Client: What are the target and the starting binder?

Consultant: The target is an HTH arsR-type domain-containing protein from unclassified Verrucomicrobiota, and the binder is a nanobody, numbered sequentially along its chain. All structures and binding outcomes discussed here come from computer models; none has been measured.

Target sequence: MPLKELARVAQVLRLLAHPHRLKILEILRARKGVPVHEVAGLLGLPPPATSQHLNHMRRVGLVAAERAGREVWYRVADPRSVRVLDCICKGGAAA

Starting binder sequence: QVQLQESGGGLVQPGGSLRLSCAASGSTFSDAFLGWYRQAPGKQRELVAAISGSGRTYYADSVKGRFTISRDNAKNTVYLQMNSLKPEDTAVYYCTATPEYSNKKYWGQGTQVTVSS

Structure prediction before any mutation:
Amino acid sequence: MPLKELARVAQVLRLLAHPHRLKILEILRARKGVPVHEVAGLLGLPPPATSQHLNHMRRVGLVAAERAGREVWYRVADPRSVRVLDCICKGGAAA
Amino acid sequence: QVQLQESGGGLVQPGGSLRLSCAASGSTFSDAFLGWYRQAPGKQRELVAAISGSGRTYYADSVKGRFTISRDNAKNTVYLQMNSLKPEDTAVYYCTATPEYSNKKYWGQGTQVTVSS
């Protein structure tokens, strides 16, 4: 794999090395598209802080946003982020 | 590749009802984020209704209480039941699908709905 591609992978892994962002992936995987205010409630964070995490993840392609009126709904857009969760969290029990 | 085919559009009087259907070909329709958009002449395309892979729904304020989105994963079909139609609902209606774990949104060709007295 070219170093340029490995640099992108490294950037994604660095972004995911954050407990709130890992929890976001877990929420979005389970809920399959939810508004930001619901994500914020589940995280226990204010909506602005939650939106900052989601925007960063969106910019690198990990999540996608859908505008629905005044709400923005997020969902997982990159299967690699879910595979990272599976590798770390399942411990091989549900593989 | 997902392909989407709408049906059920037509001409209807104010207060009438129509049911739009959109059939998909493709193995990713289950858990896909599904939507209905509309575009009236001279206006921007707007999201009218959406349903997530887990069944959570959204409706634009202008159609809430009158329109119902539903999905039948066994038939790979999404529906839009439109009741109490108004002239303001006149538009081309497009179904959309975004497969799970994807940024790719697929669009149907559109079906015309015309509400006039």

Client: Trial 1 is T57Q, in CDR2, with the starting binder as the reference. Does T57Q weaken binding?

Consultant: No, predicted binding looks unaffected, so the reference stays as it is. The binder's Thr57 has only a loose contact with the target's Trp73, and Gln57 has the same. Gln is longer and still polar, but this position probably sits too far out for side-chain chemistry to matter much.

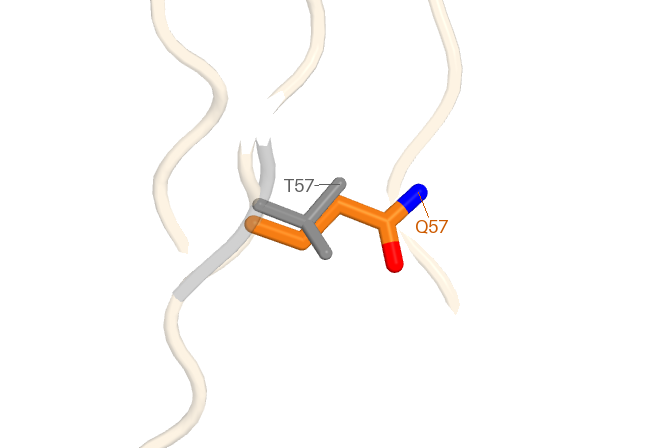
Close-up of T57Q, with the old side chain in gray and the new one in orange; no target residue is close enough to be drawn. The close-ups each come from a single predicted structure, whose polar contacts are dashed; the text follows the consensus of the predictions, so the two can differ.

Client: Trial 2 is F33K + S102Y, in CDR1 and CDR3. Suppose both were present. Would this binder become a poorer binder of the target?

Consultant: Yes, a far poorer one is predicted, and neither substitution is kept. In the reference, Phe33 packs against the target's Glu66 and Trp73, while the backbone of Ser102 hydrogen-bonds to Arg75. For the variant, the model finds no placement it trusts, so there are no new contacts to read. Replacing an aromatic ring with a charged, flexible Lys probably costs packing against Trp73, but the pair can't be separated here.

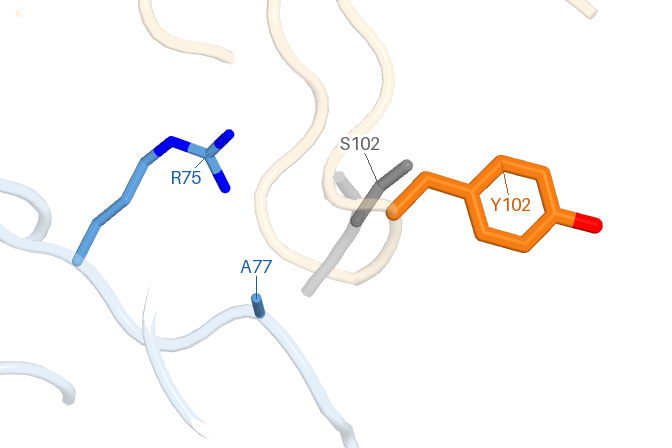
Close-up of S102Y, the variant laid onto the earlier design's pose, with target residues Arg75 and Ala77.

Client: Trial 3 is T98D + K105L, both in CDR3. Is this pair a favourable change for binding the target?

Consultant: No, the prediction is strongly unfavourable, and the reference is unchanged. Thr98 packs on the target's Arg75, and Lys105 forms a salt bridge with Glu66. The variant has no reliable modelled pose. Leu is uncharged and can't keep that salt bridge, which is a plausible part of the loss. An Asp near Arg75 might have been expected to help, so its share remains unclear.

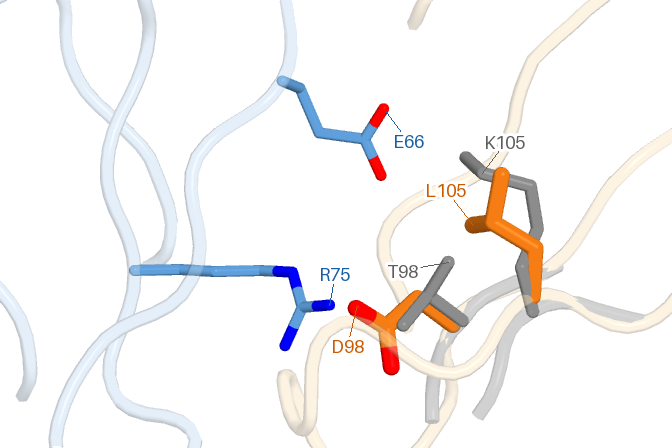
Close-up of T98D + K105L, the variant laid onto the earlier design's pose, with target residues Glu66 and Arg75.

Client: Trial 4 is S54F, in CDR2. Does S54F make the binder stick better to the target?

Consultant: No, it is predicted to make binding worse, and Ser54 stays. The Ser54 side chain hydrogen-bonds to the backbone of the target's Arg31. With Phe54, the interface is no longer modelled with confidence. Phe has no polar group in its side chain, so it can't replace that bond, and this probably contributes to the loss.

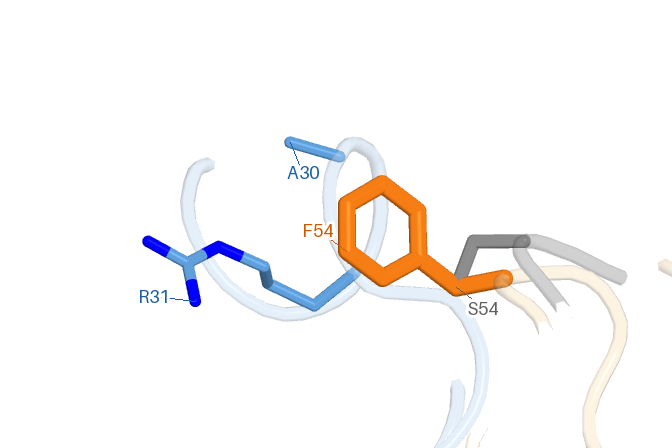
Close-up of S54F, with target residues Ala30 and Arg31.

Client: Trial 5 is S52A + S102Q, in CDR2 and CDR3. Does the pair weaken binding?

Consultant: No, predicted binding looks much the same, so the reference keeps both serines. Ser52 touches the target's Arg31, Lys32, Gly33 and Trp73 only lightly; Ala52 keeps all of these except Arg31. At 102, the hydrogen bond to Arg75 comes from the binder's backbone, and it persists with Gln. That probably explains why the change of side chain there is tolerated.

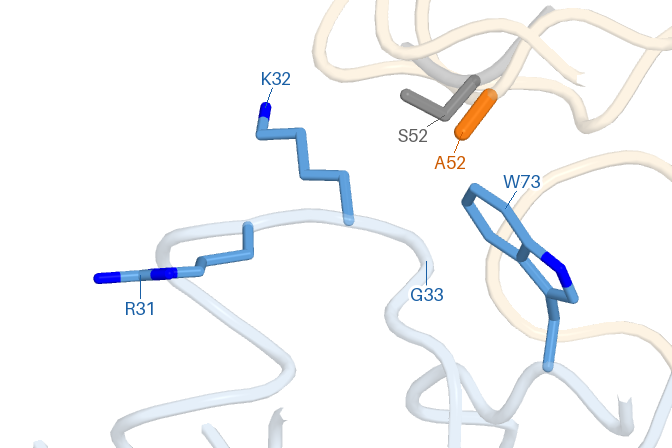
Close-up of S52A, with target residues Arg31, Lys32, Gly33 and Trp73.

Client: Trial 6 is S52F + Y101H, again in CDR2 and CDR3. Suppose both were present. Would this binder become a poorer binder of the target?

Consultant: No, a better one is expected, and both substitutions enter the reference. Phe52 now packs firmly on the target's Trp73, where Ser52 had only light contacts. His101 packs on Val76, Pro79 and Val82, just as Tyr101 did. The backbone of Gly53 gains a hydrogen bond with the backbone of Lys32, while Ser54 loses its bond to Arg31 and Glu100 its salt bridge with Lys32. The new aromatic packing on Trp73 is a likely source of the gain, though the pair was not split.

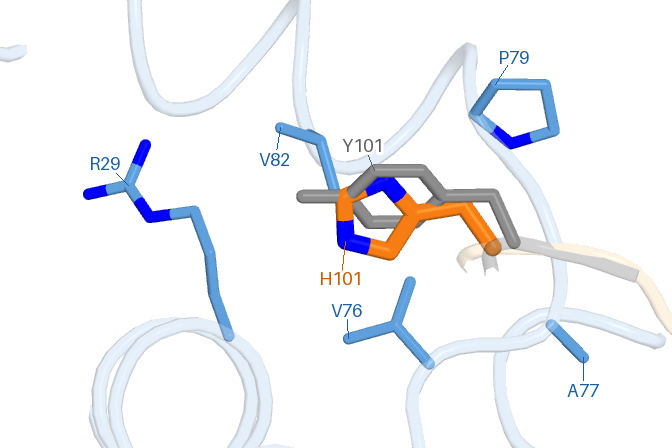
Close-up of Y101H, with target residues Arg29, Val76, Ala77, Pro79 and Val82.

Client: Trial 7 is S102I, in CDR3. Is S102I a favourable change for binding the target?

Consultant: No, it is predicted to be unfavourable, so Ser102 remains. The backbone hydrogen bond from position 102 to the target's Arg75 survives, and neighbouring Asn103 now packs on Ala77. Against that, the backbone bond between Gly53 and Lys32 disappears. One possible reason is that a greasy Ile suits the surroundings of a charged Arg less well than a small polar Ser.

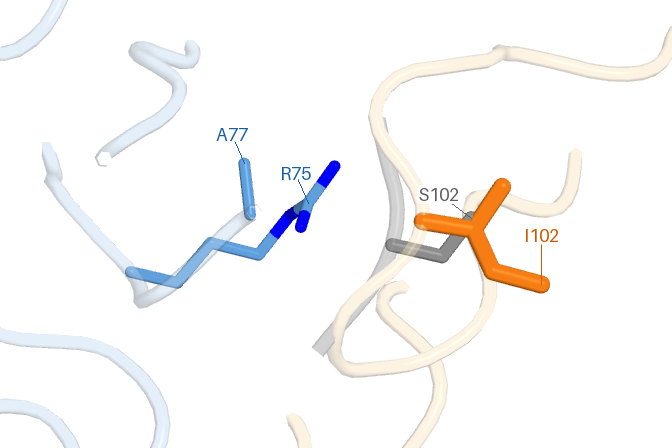
Close-up of S102I, with target residues Arg75 and Ala77.

Client: Trial 8 is Y58W + N103M, in CDR2 and CDR3. Does the pair make the binder stick better to the target?

Consultant: No, it is predicted to make binding much worse, and neither substitution is carried forward. Tyr58 packs on the target's Ala68 and Gly69, and its side chain hydrogen-bonds to the backbone of Gly69. Asn103 makes light contact with Arg75 and Ala77. The variant's pose is too uncertain to show what replaces these. Trp is bulkier than Tyr and may be crowded here, but Met103 could share the blame.

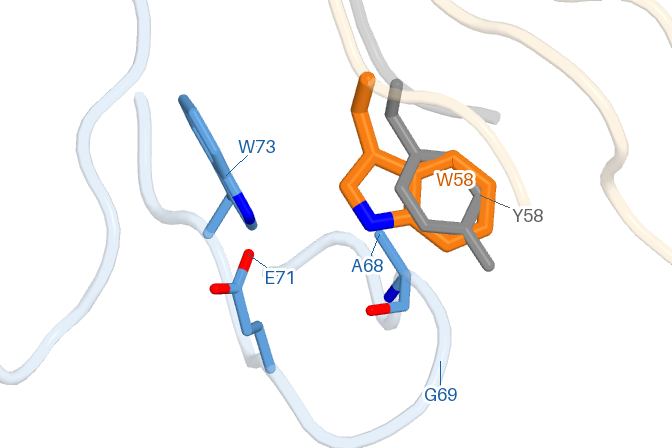
Close-up of Y58W, with target residues Ala68, Gly69, Glu71 and Trp73.

Client: Trial 9 is G53D, in CDR2. Does G53D weaken binding?

Consultant: Yes, by a wide margin in the predictions, and Gly53 stays. Its backbone hydrogen-bonds with the backbone of the target's Lys32. With Asp53, no dependable pose emerges. Charge doesn't account for this, since an acid near Lys32 should be attractive. More likely, this spot has little room for any side chain, and Gly has none.

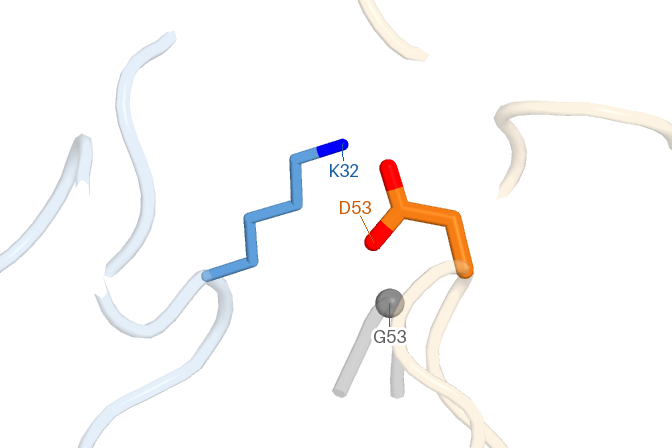
Close-up of G53D, with target residue Lys32.

Client: Trial 10 is D31E + G53Q, in CDR1 and CDR2. Suppose both were present. Would this binder become a poorer binder of the target?

Consultant: Yes, a much poorer one is predicted, and the reference keeps Asp31 and Gly53. Asp31 packs on the target's Lys32 and forms a salt bridge with it, alongside the backbone bond from Gly53. Again the model commits to no clear pose. Glu keeps the negative charge, so the side chain added at 53 is the likelier culprit, in line with G53D, but this trial doesn't isolate it.

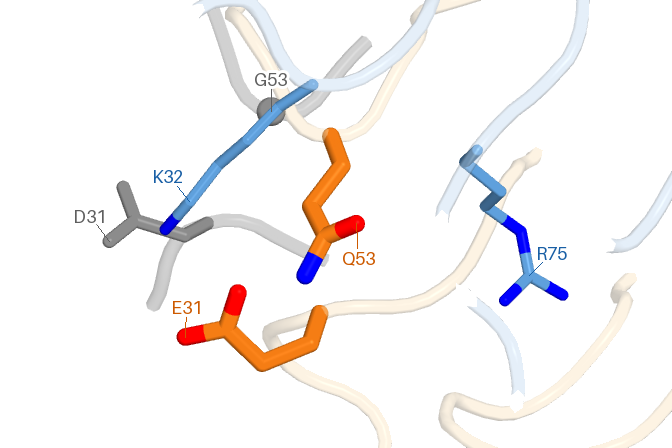
Close-up of G53Q + D31E, with target residues Lys32 and Arg75.

Client: Trial 11 is R56N, in CDR2. Is R56N a favourable change for binding the target?

Consultant: No, it is unfavourable by prediction, and Arg56 stays. Arg56 forms a salt bridge with the target's Glu38 and packs on Trp73. Asn56 holds no lasting contact with the target, and the backbone bond between Gly53 and Lys32 is lost too. Asn is shorter and uncharged, so it can't pair with Glu38, which probably explains much of the drop.

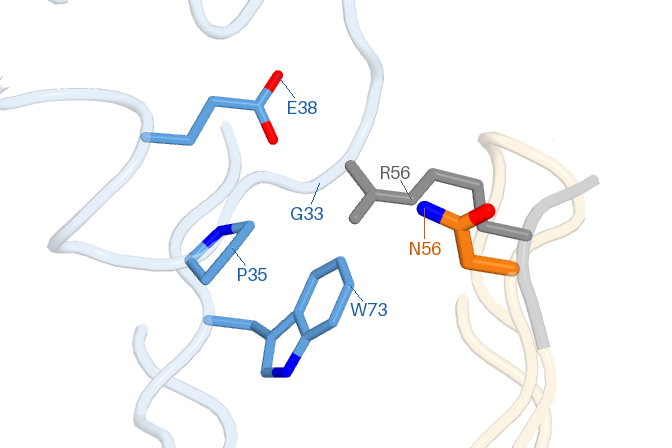
Close-up of R56N, with target residues Gly33, Pro35, Glu38 and Trp73.

Client: Trial 12 is T98S, in CDR3. Does T98S make the binder stick better to the target?

Consultant: Yes, it is predicted to improve binding, and Ser98 joins Phe52 and His101 in the reference. Thr98 packs on the target's Arg75; Ser98 hydrogen-bonds to it instead. Ser is smaller but keeps the hydroxyl group, so the likely benefit is a polar contact better suited to a charged partner.

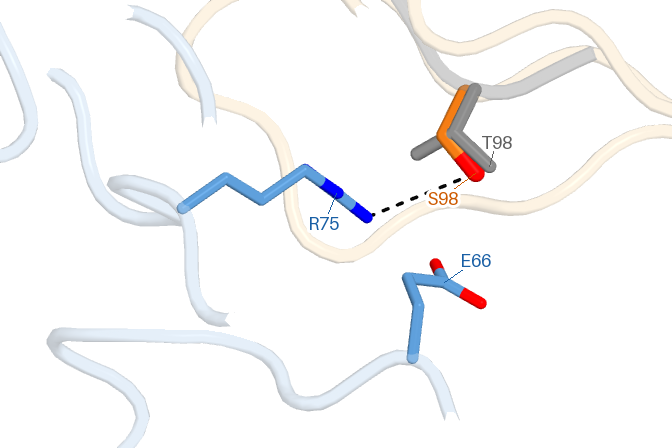
Close-up of T98S, with target residues Glu66 and Arg75.

Client: Trial 13 is R56N once more, now on the reference with Ser98. Does R56N weaken binding?

Consultant: Yes, it is predicted to, and Arg56 is retained. This time Asn56 still packs on the target's Trp73, but the salt bridge with Glu38 is gone. With the packing largely preserved, the missing positive charge opposite Glu38 is the most likely reason.

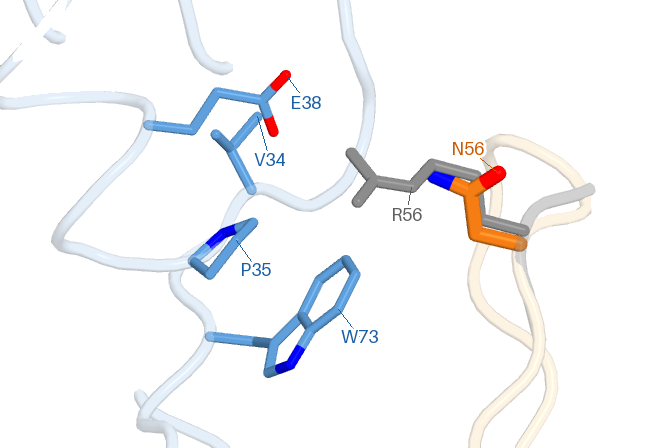
Close-up of R56N, with target residues Val34, Pro35, Glu38 and Trp73.

Client: Trial 14 is D31R, in CDR1. Suppose D31R were present. Would this binder become a poorer binder of the target?

Consultant: No, about as good as before, according to the predictions; the reference keeps Asp31. Asp31 packs on the target's Lys32 and pairs with its charge, whereas Arg31 settles into no steady contact. Two positive charges should repel, so the contacts alone don't explain the neutral result. Perhaps the Asp31 salt bridge adds little overall.

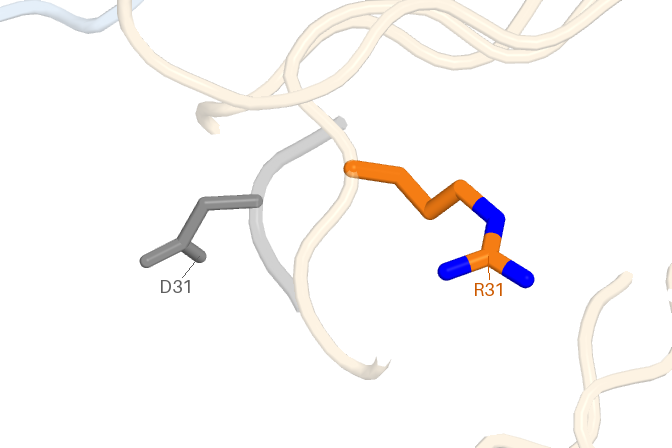
Close-up of D31R, the old binder laid onto the new pose; no target residue is close enough to be drawn.

Client: Trial 15 is Y58L, in CDR2. Is Y58L a favourable change for binding the target?

Consultant: Yes, favourable by prediction, and Leu58 enters the reference. Tyr58 packs on the target's Ala68 and Gly69 and hydrogen-bonds to the Gly69 backbone. Leu58 gives up that bond but packs on Ala68, Glu71 and Trp73. Phe33 also gains packing on Arg75, and Phe52 on Gly33 and Glu66, while Asp31's packing on Lys32 and Gly53's backbone bond are lost. A compact, nonpolar side chain probably suits Ala68 and Trp73 well.

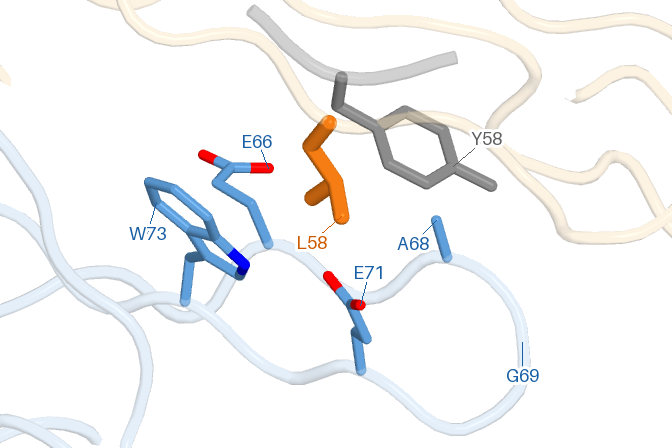
Close-up of Y58L, with target residues Glu66, Ala68, Gly69, Glu71 and Trp73.

Client: Trial 16 is F33A + L58M, in CDR1 and CDR2. Does the pair make the binder stick better to the target?

Consultant: No, it is predicted to make binding worse, so Phe33 and Leu58 stay. Phe33 packs on the target's Glu66 and Arg75; Ala33 only grazes Arg75. Met58 actually packs more widely than Leu58, adding Glu66 and Arg67. Tyr37 gains a hydrogen bond to Glu66, but Phe52 loses its packing on Arg75 and Lys64 its salt bridge with Glu71. The lost aromatic bulk at 33 is a likely cause, though not an isolated one.

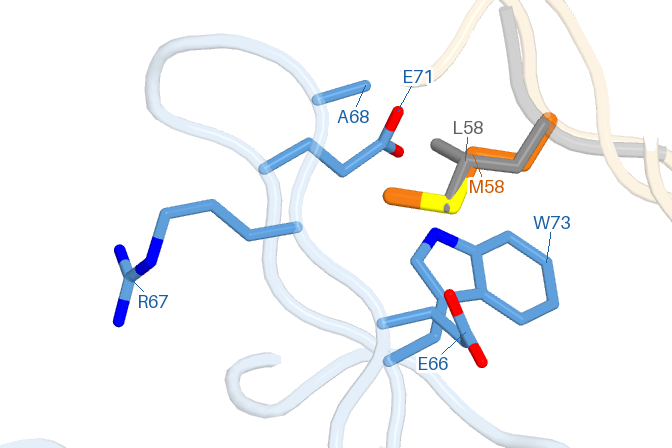
Close-up of L58M, with target residues Glu66, Arg67, Ala68, Glu71 and Trp73.

Client: Trial 17 is F52S + H101Y, which restores the starting residues at both positions. Does the pair weaken binding?

Consultant: Yes, severely in the predictions, and the reference keeps Phe52 and His101. Phe52 packs on the target's Gly33, Glu66, Trp73 and Arg75; Ser52 makes only light contacts. Tyr101 keeps the packing on Val76, Pro79 and Val82 and adds Arg29, but the backbone bond with Asp78 goes, as does the Lys64 salt bridge with Glu71. New contacts from Asp31, Tyr37 and Ser54 don't make up for this. Losing the large aromatic at 52 is probably important, but the two reversions were not tested apart.

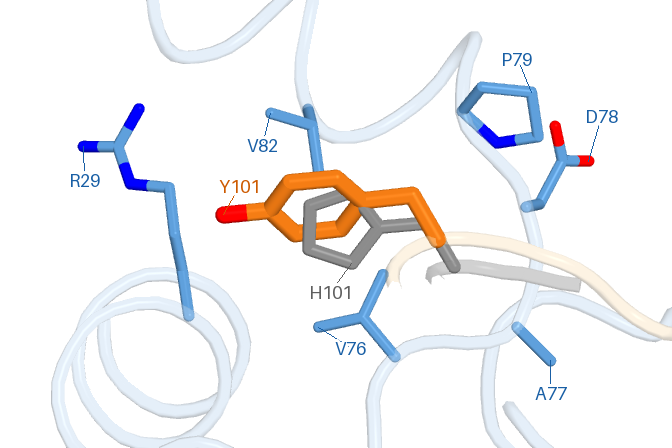
Close-up of H101Y, with target residues Arg29, Val76, Ala77, Asp78, Pro79 and Val82.

Client: Which design is best overall?

Consultant: The reference carrying S52F + Y101H + T98S + Y58L. It is predicted to bind far better than the starting binder, with moderate confidence in its modelled interface.

Final binder sequence: QVQLQESGGGLVQPGGSLRLSCAASGSTFSDAFLGWYRQAPGKQRELVAAIFGSGRTLYADSVKGRFTISRDNAKNTVYLQMNSLKPEDTAVYYCTASPEHSNKKYWGQGTQVTVSS

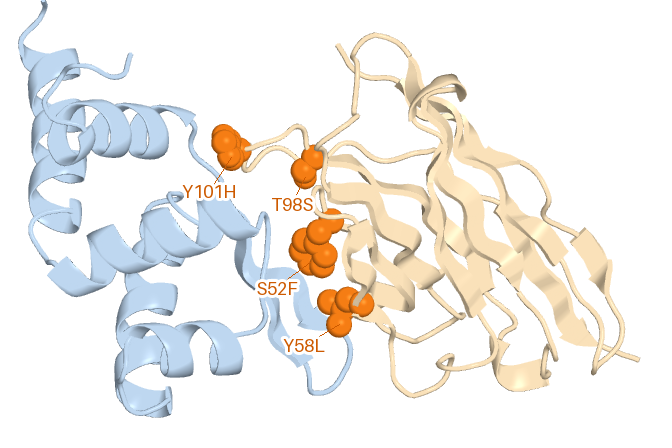
The whole final complex, target in pale blue and binder in pale orange, with side chains that differ from the start as orange spheres.

Client: What does this target want from a binder?

Consultant: The predictions favor nonpolar bulk around the target's Trp73, framed by matched charges. Phe52 and Leu58 both pack there. Leu58 is supported by a trial of its own; Phe52 was only ever changed together with position 101. Keep an aromatic at 33 too, since Lys and Ala both appear in losing pairs.

Arg56 has the clearest charge role: replacing it with Asn is predicted to hurt on two different references, and the salt bridge with Glu38 is lost both times. Lys105 pairs with Glu66, and Lys64 with Glu71; keeping both positive is sensible, though neither was tested alone. Asp31 seems more negotiable, because Arg is tolerated there despite facing Lys32.

In CDR3, a small hydroxyl side chain at 98 suits Arg75. Position 102 reaches Arg75 through its backbone, so Ser is a safe choice and Gln looks tolerable, while Ile is disfavored. At 101, His and Tyr both pack on Val76, Pro79 and Val82, so the preference for His remains tentative.

As for what to avoid, the predictions speak against any side chain at Gly53, even though its bond to Lys32 is absent from the final model. They also disfavor Phe at 54 and, less certainly, Trp at 58.